# Fitting a minibinder to a MarR family regulator

How can a small helical protein cover a greasy surface while satisfying the polar groups scattered across it? That was the problem posed by this site on a DNA-binding MarR family transcriptional regulator from Alphaproteobacteria, where methionines, prolines and valines lay among charged and hydroxyl-bearing side chains.

Target sequence: MDPILSPHPVPRPERPADPTASLVRSMRRIAQAIDVRSREIARLSGLTLPQLIVLQSVRSLGEVTTQAISRDAAMSAPTVVGVLDKLEAKGLVVRYRSTRDRRVVHVRTTEAGQAALADSPDLLGEGFIAAFGQLPVERRRDLAEALDVLAGFMVGAAPQG

Starting 65-residue binder: EPPLSYGEAFFLSLDFLEKNPVSSEKTLKKLAEAFSLIILGEEKYTRKEALDILNKILEEGRREQ

Folding the sequences together gives this model.
Amino acid sequence: MDPILSPHPVPRPERPADPTASLVRSMRRIAQAIDVRSREIARLSGLTLPQLIVLQSVRSLGEVTTQAISRDAAMSAPTVVGVLDKLEAKGLVVRYRSTRDRRVVHVRTTEAGQAALADSPDLLGEGFIAAFGQLPVERRRDLAEALDVLAGFMVGAAPQG
Amino acid sequence: EPPLSYGEAFFLSLDFLEKNPVSSEKTLKKLAEAFSLIILGEEKYTRKEALDILNKILEEGRREQ
Repeated sequence: MDPILSPHPVPRPERPADPTASLVRSMRRIAQAIDVRSREIARLSGLTLPQLIVLQSVRSLGEVTTQAISRDAAMSAPTVVGVLDKLEAKGLVVRYRSTRDRRVVHVRTTEAGQAALADSPDLLGEGFIAAFGQLPVERRRDLAEALDVLAGFMVGAAPQG
Repeated sequence: EPPLSYGEAFFLSLDFLEKNPVSSEKTLKKLAEAFSLIILGEEKYTRKEALDILNKILEEGRREQ
């Protein structure tokens, strides 16, 4: 019997019996994947995951303040300062005072920092990027928006249950 | 005891927030800053150290009500 002749194509996926439990399992699987990826990034680049995130943010934004990096990387300012200390010690960034307002500290990548980024792996990995890119743009947009909503729940911790 | 991995620290933070509902925006901001340091900071924490930090913030928030 040819599958094309089947009156029942692939059934729609069943709804989870407990959507909260399903969400928690998926987040645990994502957390485990992040741990695996962070070890691979360290092996390939010599950078921790936060170091790579901050270094990419500095390159992407250009001459930037710690506050701008904090917003772009979704990391607290104290966390960013600690990561920048390590990056500067490695010679990958430099900090200097603004010529327009000496109270403002700017950050930029060095030549070594730019080279380190060029050789670094992507945060999410090639397989993920390829698979995500094969989705229709509407699905990509929907997934990104759903994750953003969930992230907002976690930071906001609004009254629930 | 070993320091938390990124995934372990992330899930610990999620579990903490789920078990300790907080309505104060001030306390939530302090917790968010602590989560960032515990998960992504250069200093690594054990489970006990992370929980001690988070519980202190929670207790401070309750006293300021």

Every structure and effect here was computed, with each verdict drawn from a predicted interface and none from an experiment.

The binder's first helix lay against target residues including Met27, Asp35 and Met154. Its second helix met target Pro50 and the stretch from Met75 to Thr79, and the following loop reached target Gln51 and Lys86. Each mutant was made from the best design so far, called the baseline, and compared with it. Edits always refer to binder residues.

## 1. L40W

With L40W, predicted affinity rose. In the binder's second helix, Leu40 had rested against target Pro50 and Met75. Tryptophan kept both and also reached target Leu49, so its broad ring probably covered more of this nonpolar patch. The mutant became the baseline.

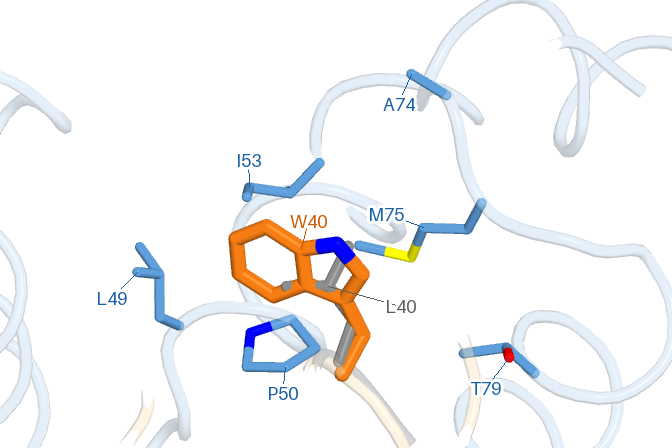
L40W, with the old side chain in gray, the new one in orange, and target residues including Leu49, Pro50 and Met75 in blue. The close-ups each come from a single predicted structure, whose polar contacts are dashed; the text follows the consensus of the predictions, so the two can differ.

## 2. F35S and S36V

Combining F35S and S36V sent computed binding sharply down. Binder Phe35 had no consistent target partner, but its neighbor Ser36 had hydrogen-bonded to target Ser76 and Thr79. The mutant could not be placed reliably. Losing the hydroxyl at position 36 was a plausible cause, although removing Phe35 might also have disturbed the binder's fold. Neither edit was kept.

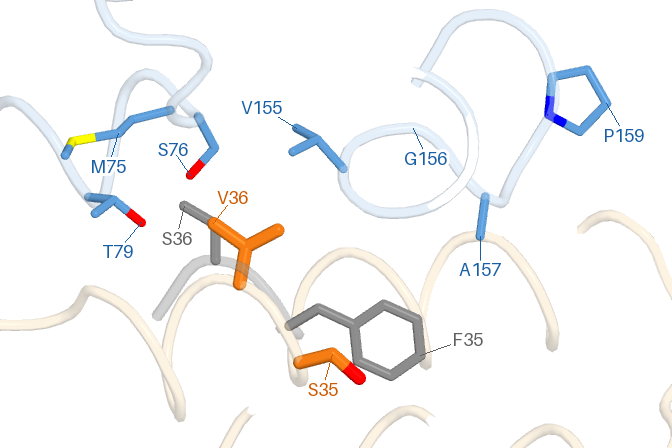
F35S and S36V near target Met75, Ser76, Thr79 and Val155.

## 3. S36M

S36M alone was computed to be highly unfavorable and was discarded. No dependable binding arrangement emerged. Methionine is much longer than serine and lacks its hydroxyl, which suggested that the spot beside target Ser76 and Thr79 needed a small hydrogen-bonding group.

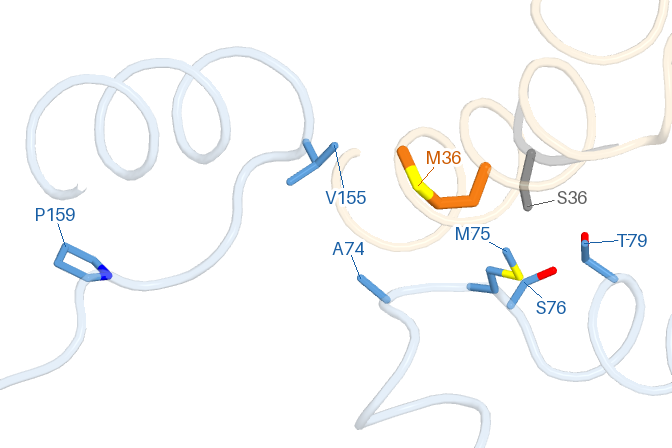
S36M beside target Met75, Ser76 and Thr79.

## 4. Y6H

Predicted affinity fell steeply with Y6H. In the binder's first helix, Tyr6 had nestled against target Ser38, Leu49 and Pro50 while its backbone hydrogen-bonded to target Asp35. The mutant's placement was uncertain, but the smaller, more polar histidine may have filled that space poorly. Tyrosine stayed.

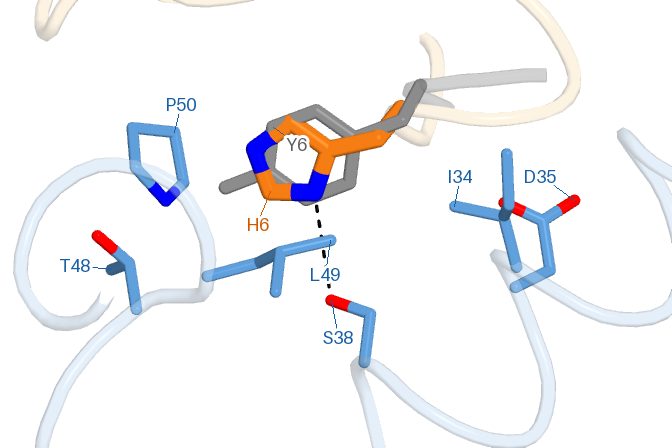
Y6H with target Asp35, Ser38, Leu49 and Pro50.

## 5. P3K and Y6F

The pair P3K and Y6F was expected to hurt and was dropped. Binder position 3, in a loop, made no lasting target contact as either residue. Phe6 leaned on target Ile34, giving up tyrosine's packing partners and the backbone bond to target Asp35. This hinted that the hydroxyl helped seat the ring, though the two edits were not tested apart.

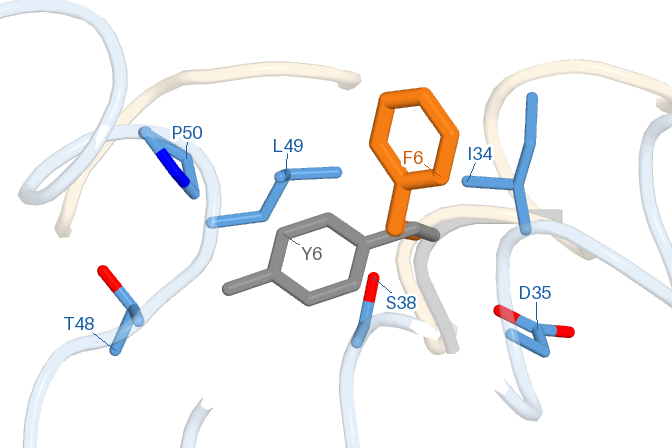
Y6F among target Ile34, Asp35, Ser38, Leu49 and Pro50.

## 6. Y6V and F11E

Computed binding went far down when Y6V was paired with F11E, so the baseline stood. Binder Phe11, in the first helix, had touched target Val24 and Arg28. The mutant had no trustworthy bound structure. Removing two aromatic rings probably stripped away much of the helix's packing, but neither edit could be blamed individually.

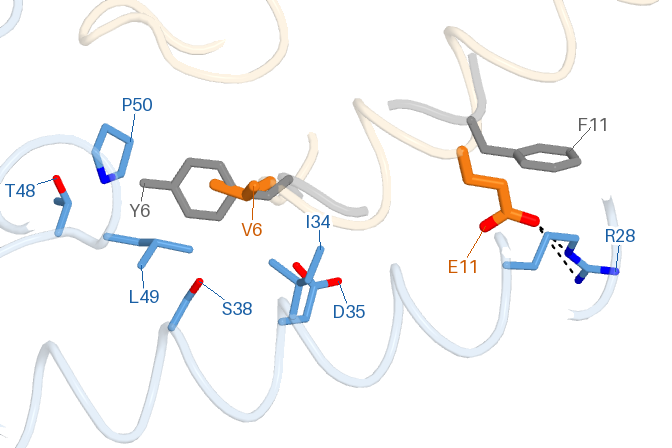
Y6V and F11E with target Arg28, Asp35, Leu49 and Pro50.

## 7. F11L and L37I

F11L with L37I left predicted affinity about the same, and neither was carried forward. Binder Leu11 still met target Arg28 and exchanged target Val24 for Ala31. In the second helix, Ile37 retained the backbone bond to target Thr79 but lost leucine's packing against Pro78 and Thr79. Binder Glu42 also slipped off target Val83. Both positions seemed to accept another hydrophobic shape, unless opposing effects cancelled.

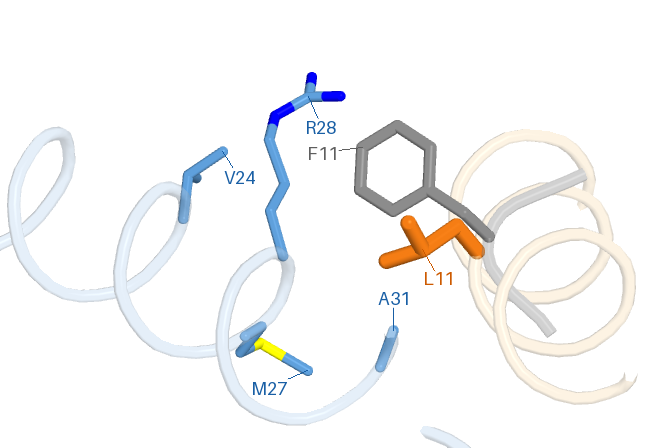
F11L near target Val24, Met27, Arg28 and Ala31.

## 8. E42N

E42N was computed to be unfavorable. From the loop after the binder's second helix, Glu42 had hydrogen-bonded to target Gln51 and lain against Val83 and Lys86. Asparagine kept only Lys86 of these and bonded to the backbone of target Gly82 instead. Glutamate was retained, its longer reach and perhaps its negative charge near the lysine apparently suiting the site better.

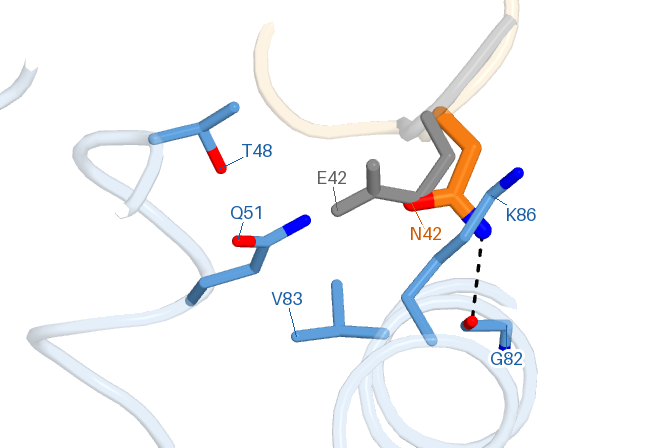
E42N with target Gln51, Gly82, Val83 and Lys86.

## 9. G7M

G7M lowered predicted affinity and was set aside. The backbone of binder Gly7, early in the first helix, had hydrogen-bonded to target Asp35. The methionine mutant's contacts were too uncertain to read, but such a close backbone approach may have left little room for a long side chain.

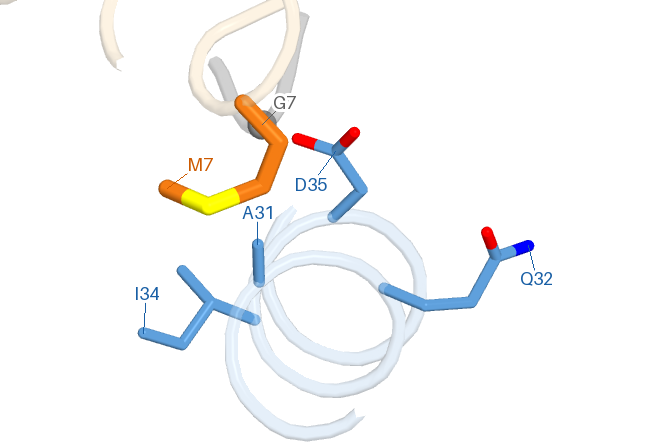
G7M beside target Ala31, Gln32, Ile34 and Asp35.

## 10. E8H

Computed binding held roughly steady with E8H, which was not adopted. Both glutamate and histidine at this first-helix position only grazed target Asp35. Removing a negative charge near an aspartate might sound useful, but the two residues probably interacted too little for it to matter.

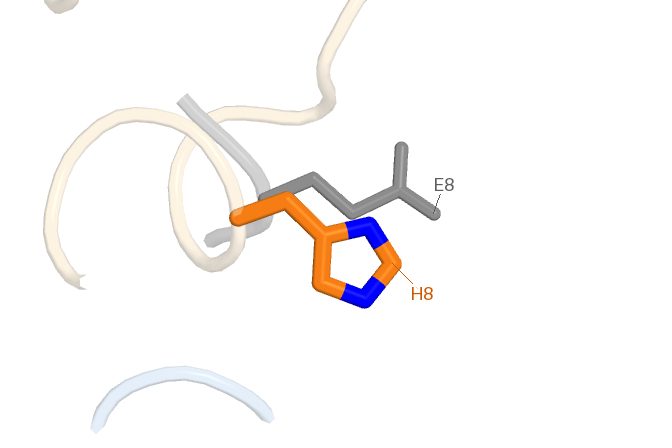
E8H, with no target residue close enough to be drawn.

## 11. F11D

F11D was expected to hurt. Binder Asp11 formed a salt bridge with target Arg28 but lost phenylalanine's contact with target Val24. Elsewhere, binder Phe10 gained target Ala31, while binder Tyr6 lost target Leu49. The charge pair apparently did not repay the lost packing and the cost of drawing a carboxylate out of water. Phenylalanine remained.

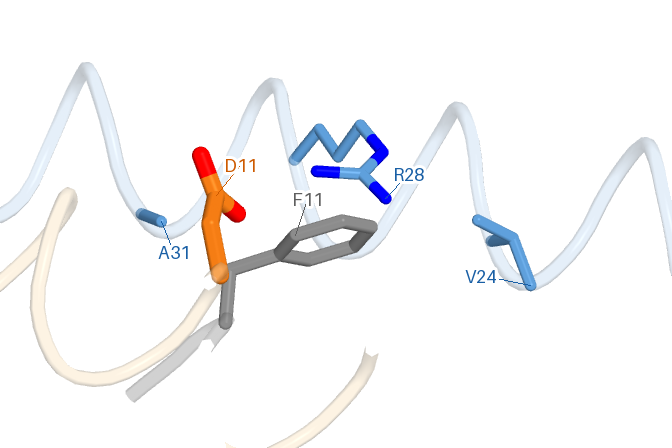
F11D with target Val24, Arg28 and Ala31.

## 12. S13T

Computed binding went up with S13T, and this mutant became the baseline. Neither serine nor threonine at this first-helix position touched the target consistently, so the contacts did not explain the gain.

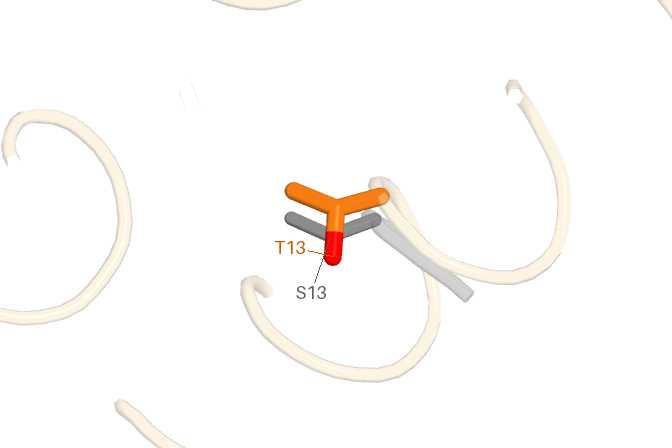
S13T, with no target residue near enough to appear.

## 13. W40L

Predicted affinity fell with the reversal W40L. Binder Leu40 still met target Pro50 and Met75 but no longer reached Leu49. This mirrored the first mutant and strengthened the inference that wider coverage of the patch mattered. The baseline kept Trp40 and Thr13.

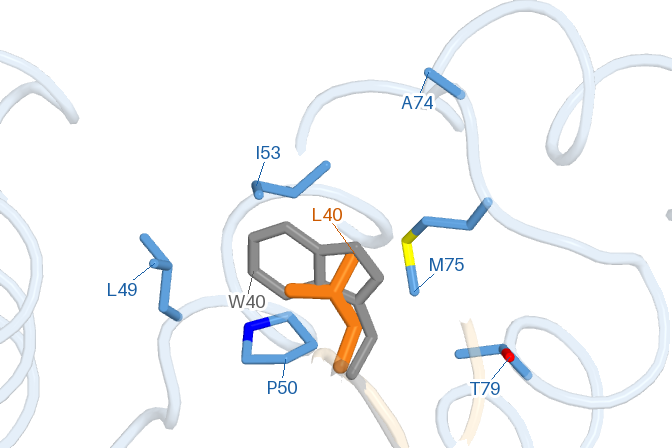
W40L against target Leu49, Pro50 and Met75.

## 14. L28M and A32E

Together, L28M and A32E were computed to be favorable, and both second-helix edits joined the baseline. Binder Leu28 had touched target Ala158 in the preceding baseline, whereas Met28 settled against target Val155. Binder Glu32 brushed that same valine, where alanine had made no regular contact. Flexible methionine may have fitted this edge better, but the gain could be credited only to the pair.

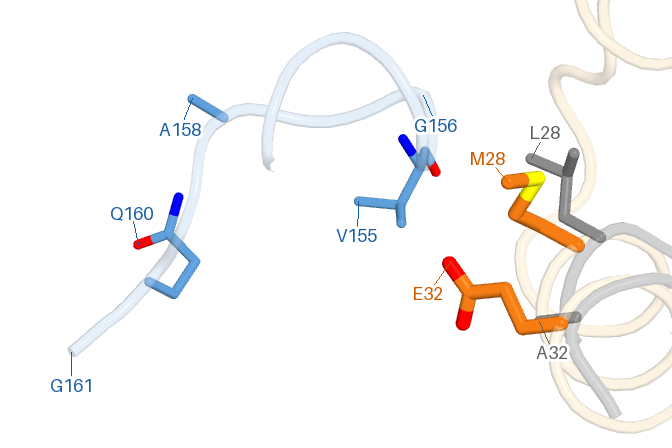
L28M and A32E near target Val155, Gly156 and Ala158.

## 15. S36Y and W40F

S36Y with W40F was expected to hurt badly, and both were rejected. No convincing complex was predicted. Tyrosine's hydroxyl, carried on a bulky ring, probably could not reproduce serine's bonds to target Ser76 and Thr79. Phenylalanine may also have covered less of the patch around target Leu49, and the two effects could not be separated.

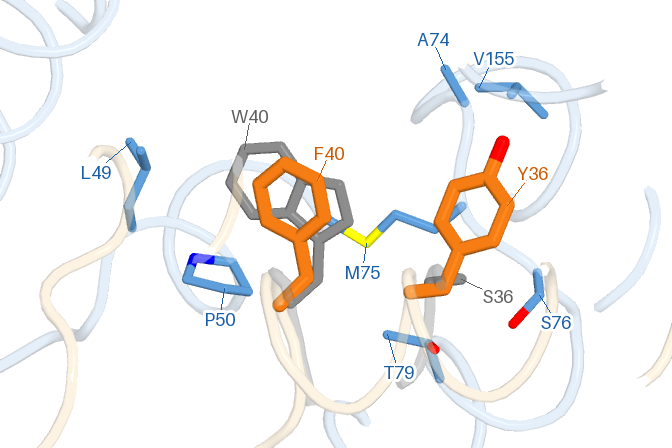
S36Y and W40F with target Leu49, Pro50, Met75, Ser76 and Thr79.

## 16. E25P

E25P made little difference to predicted affinity and was not kept. Neither residue had a stable target contact. Proline often disrupts helices, but this position lay early in the binder's second helix, where it may have been easier to accommodate.

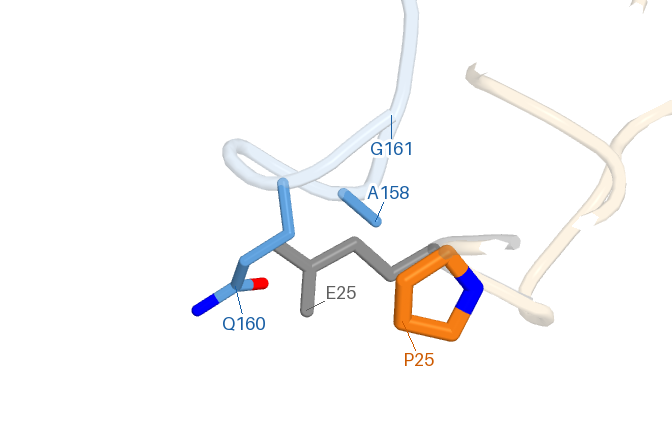
E25P with target Ala158, Gln160 and Gly161.

## 17. L37Q

After L37Q, computed binding was essentially unchanged, and the baseline kept leucine. Binder Gln37 preserved the backbone bond to target Thr79 and added another hydrogen bond to it, while losing the packing against target Pro78 and Thr79. The polar gain seemed to offset the nonpolar loss.

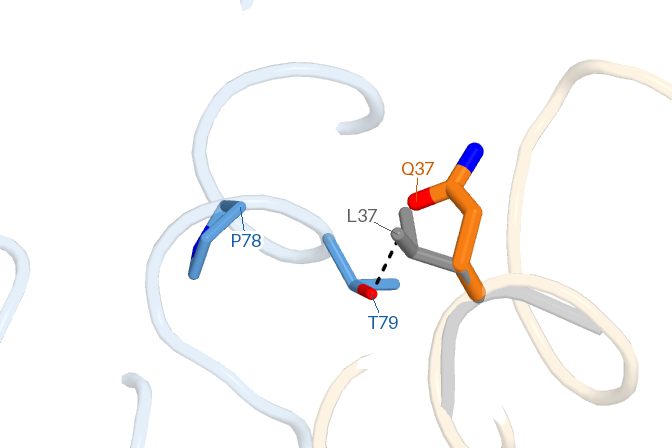
L37Q beside target Pro78 and Thr79.

## 18. E33L and E42Y

The combination of E33L and E42Y was computed to be strongly unfavorable and went no further. Binder Glu33, in the second helix, had rested on target Ser76, while binder Glu42 had bonded to target Gln51. The mutant's position on the target was unresolved. Losing that bond or crowding the loop could have contributed, as could the change at position 33.

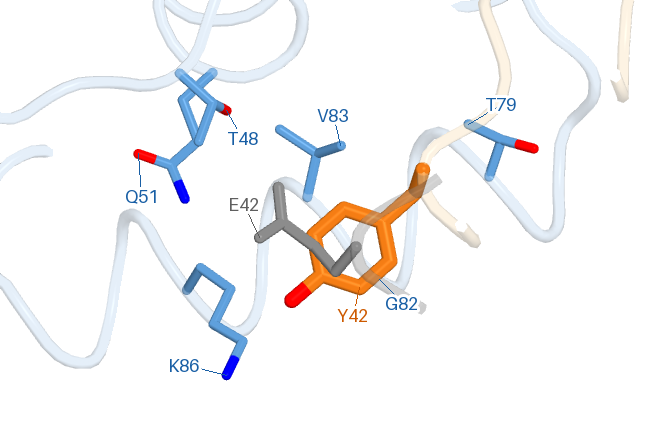
E42Y among target Gln51, Val83 and Lys86.

## 19. Y6W

Y6W caused a large fall in predicted affinity and was not retained. Binder Trp6 kept the backbone bond to target Asp35, but lay against target Ala31 and Ile34 instead of Ser38, Leu49 and Pro50. Binder Trp40 gained target Ile53 without rescuing the mutant. The larger ring apparently could not occupy tyrosine's niche.

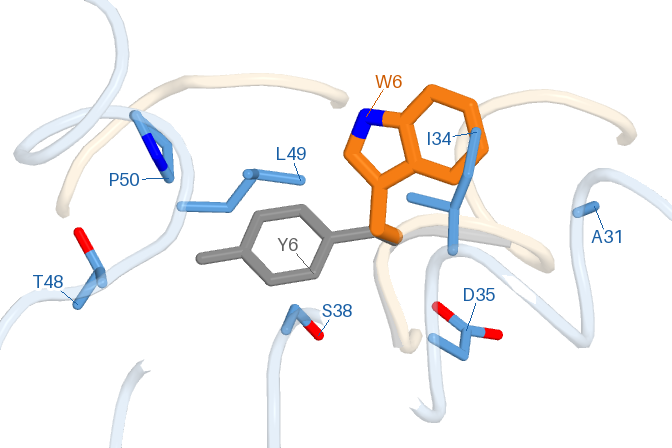
Y6W with target Ala31, Ile34, Asp35, Ser38, Leu49 and Pro50.

## What the predictions favored

The best design was mutant 14, carrying L40W, S13T, L28M and A32E. Its predicted binding was far better than that of the starting design, and its interface was modelled with confidence.

Final sequence: EPPLSYGEAFFLTLDFLEKNPVSSEKTMKKLEEAFSLIIWGEEKYTRKEALDILNKILEEGRREQ

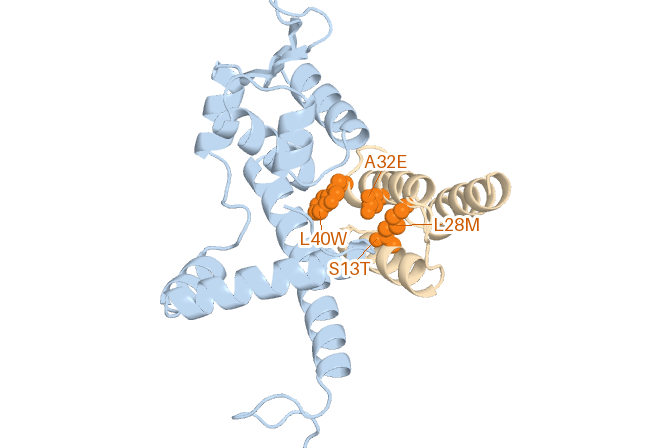
The final complex, with the target in pale blue, the binder in pale orange, and side chains that differ from the start as orange spheres.

On the binder's first helix, the predictions favored Tyr6 against target Ser38, Leu49 and Pro50, followed by a tiny Gly7. Both backbones hydrogen-bonded to target Asp35, as did binder Ser5. Every mutant replacing Tyr6 fared worse, even with another aromatic ring. Binder Phe10, Phe11, Leu14 and Leu17 formed a nonpolar face over target Met27, Arg28, Ala31, Met154 and Val155. Of these binder positions only 11 was varied, and it appeared to prefer a hydrophobic side chain to an acidic one.

On the second helix and the following loop, they favored a small, hydrogen-bonding Ser36 at target Ser76 and Thr79, a broad Trp40 over target Leu49, Pro50 and Met75, and a long, acidic Glu42 reaching target Gln51 beside Lys86. Binder Met28 and Glu32 were favored as a pair near target Val155, and Thr13 for no visible reason. Binder positions 8, 25 and 37 tolerated the replacements tried.

The predictions argued against adding bulk at binder positions 7 and 36, exchanging the tyrosine at 6, shrinking the side chains at 40 or 42, and trading hydrophobic packing at 11 for a salt bridge.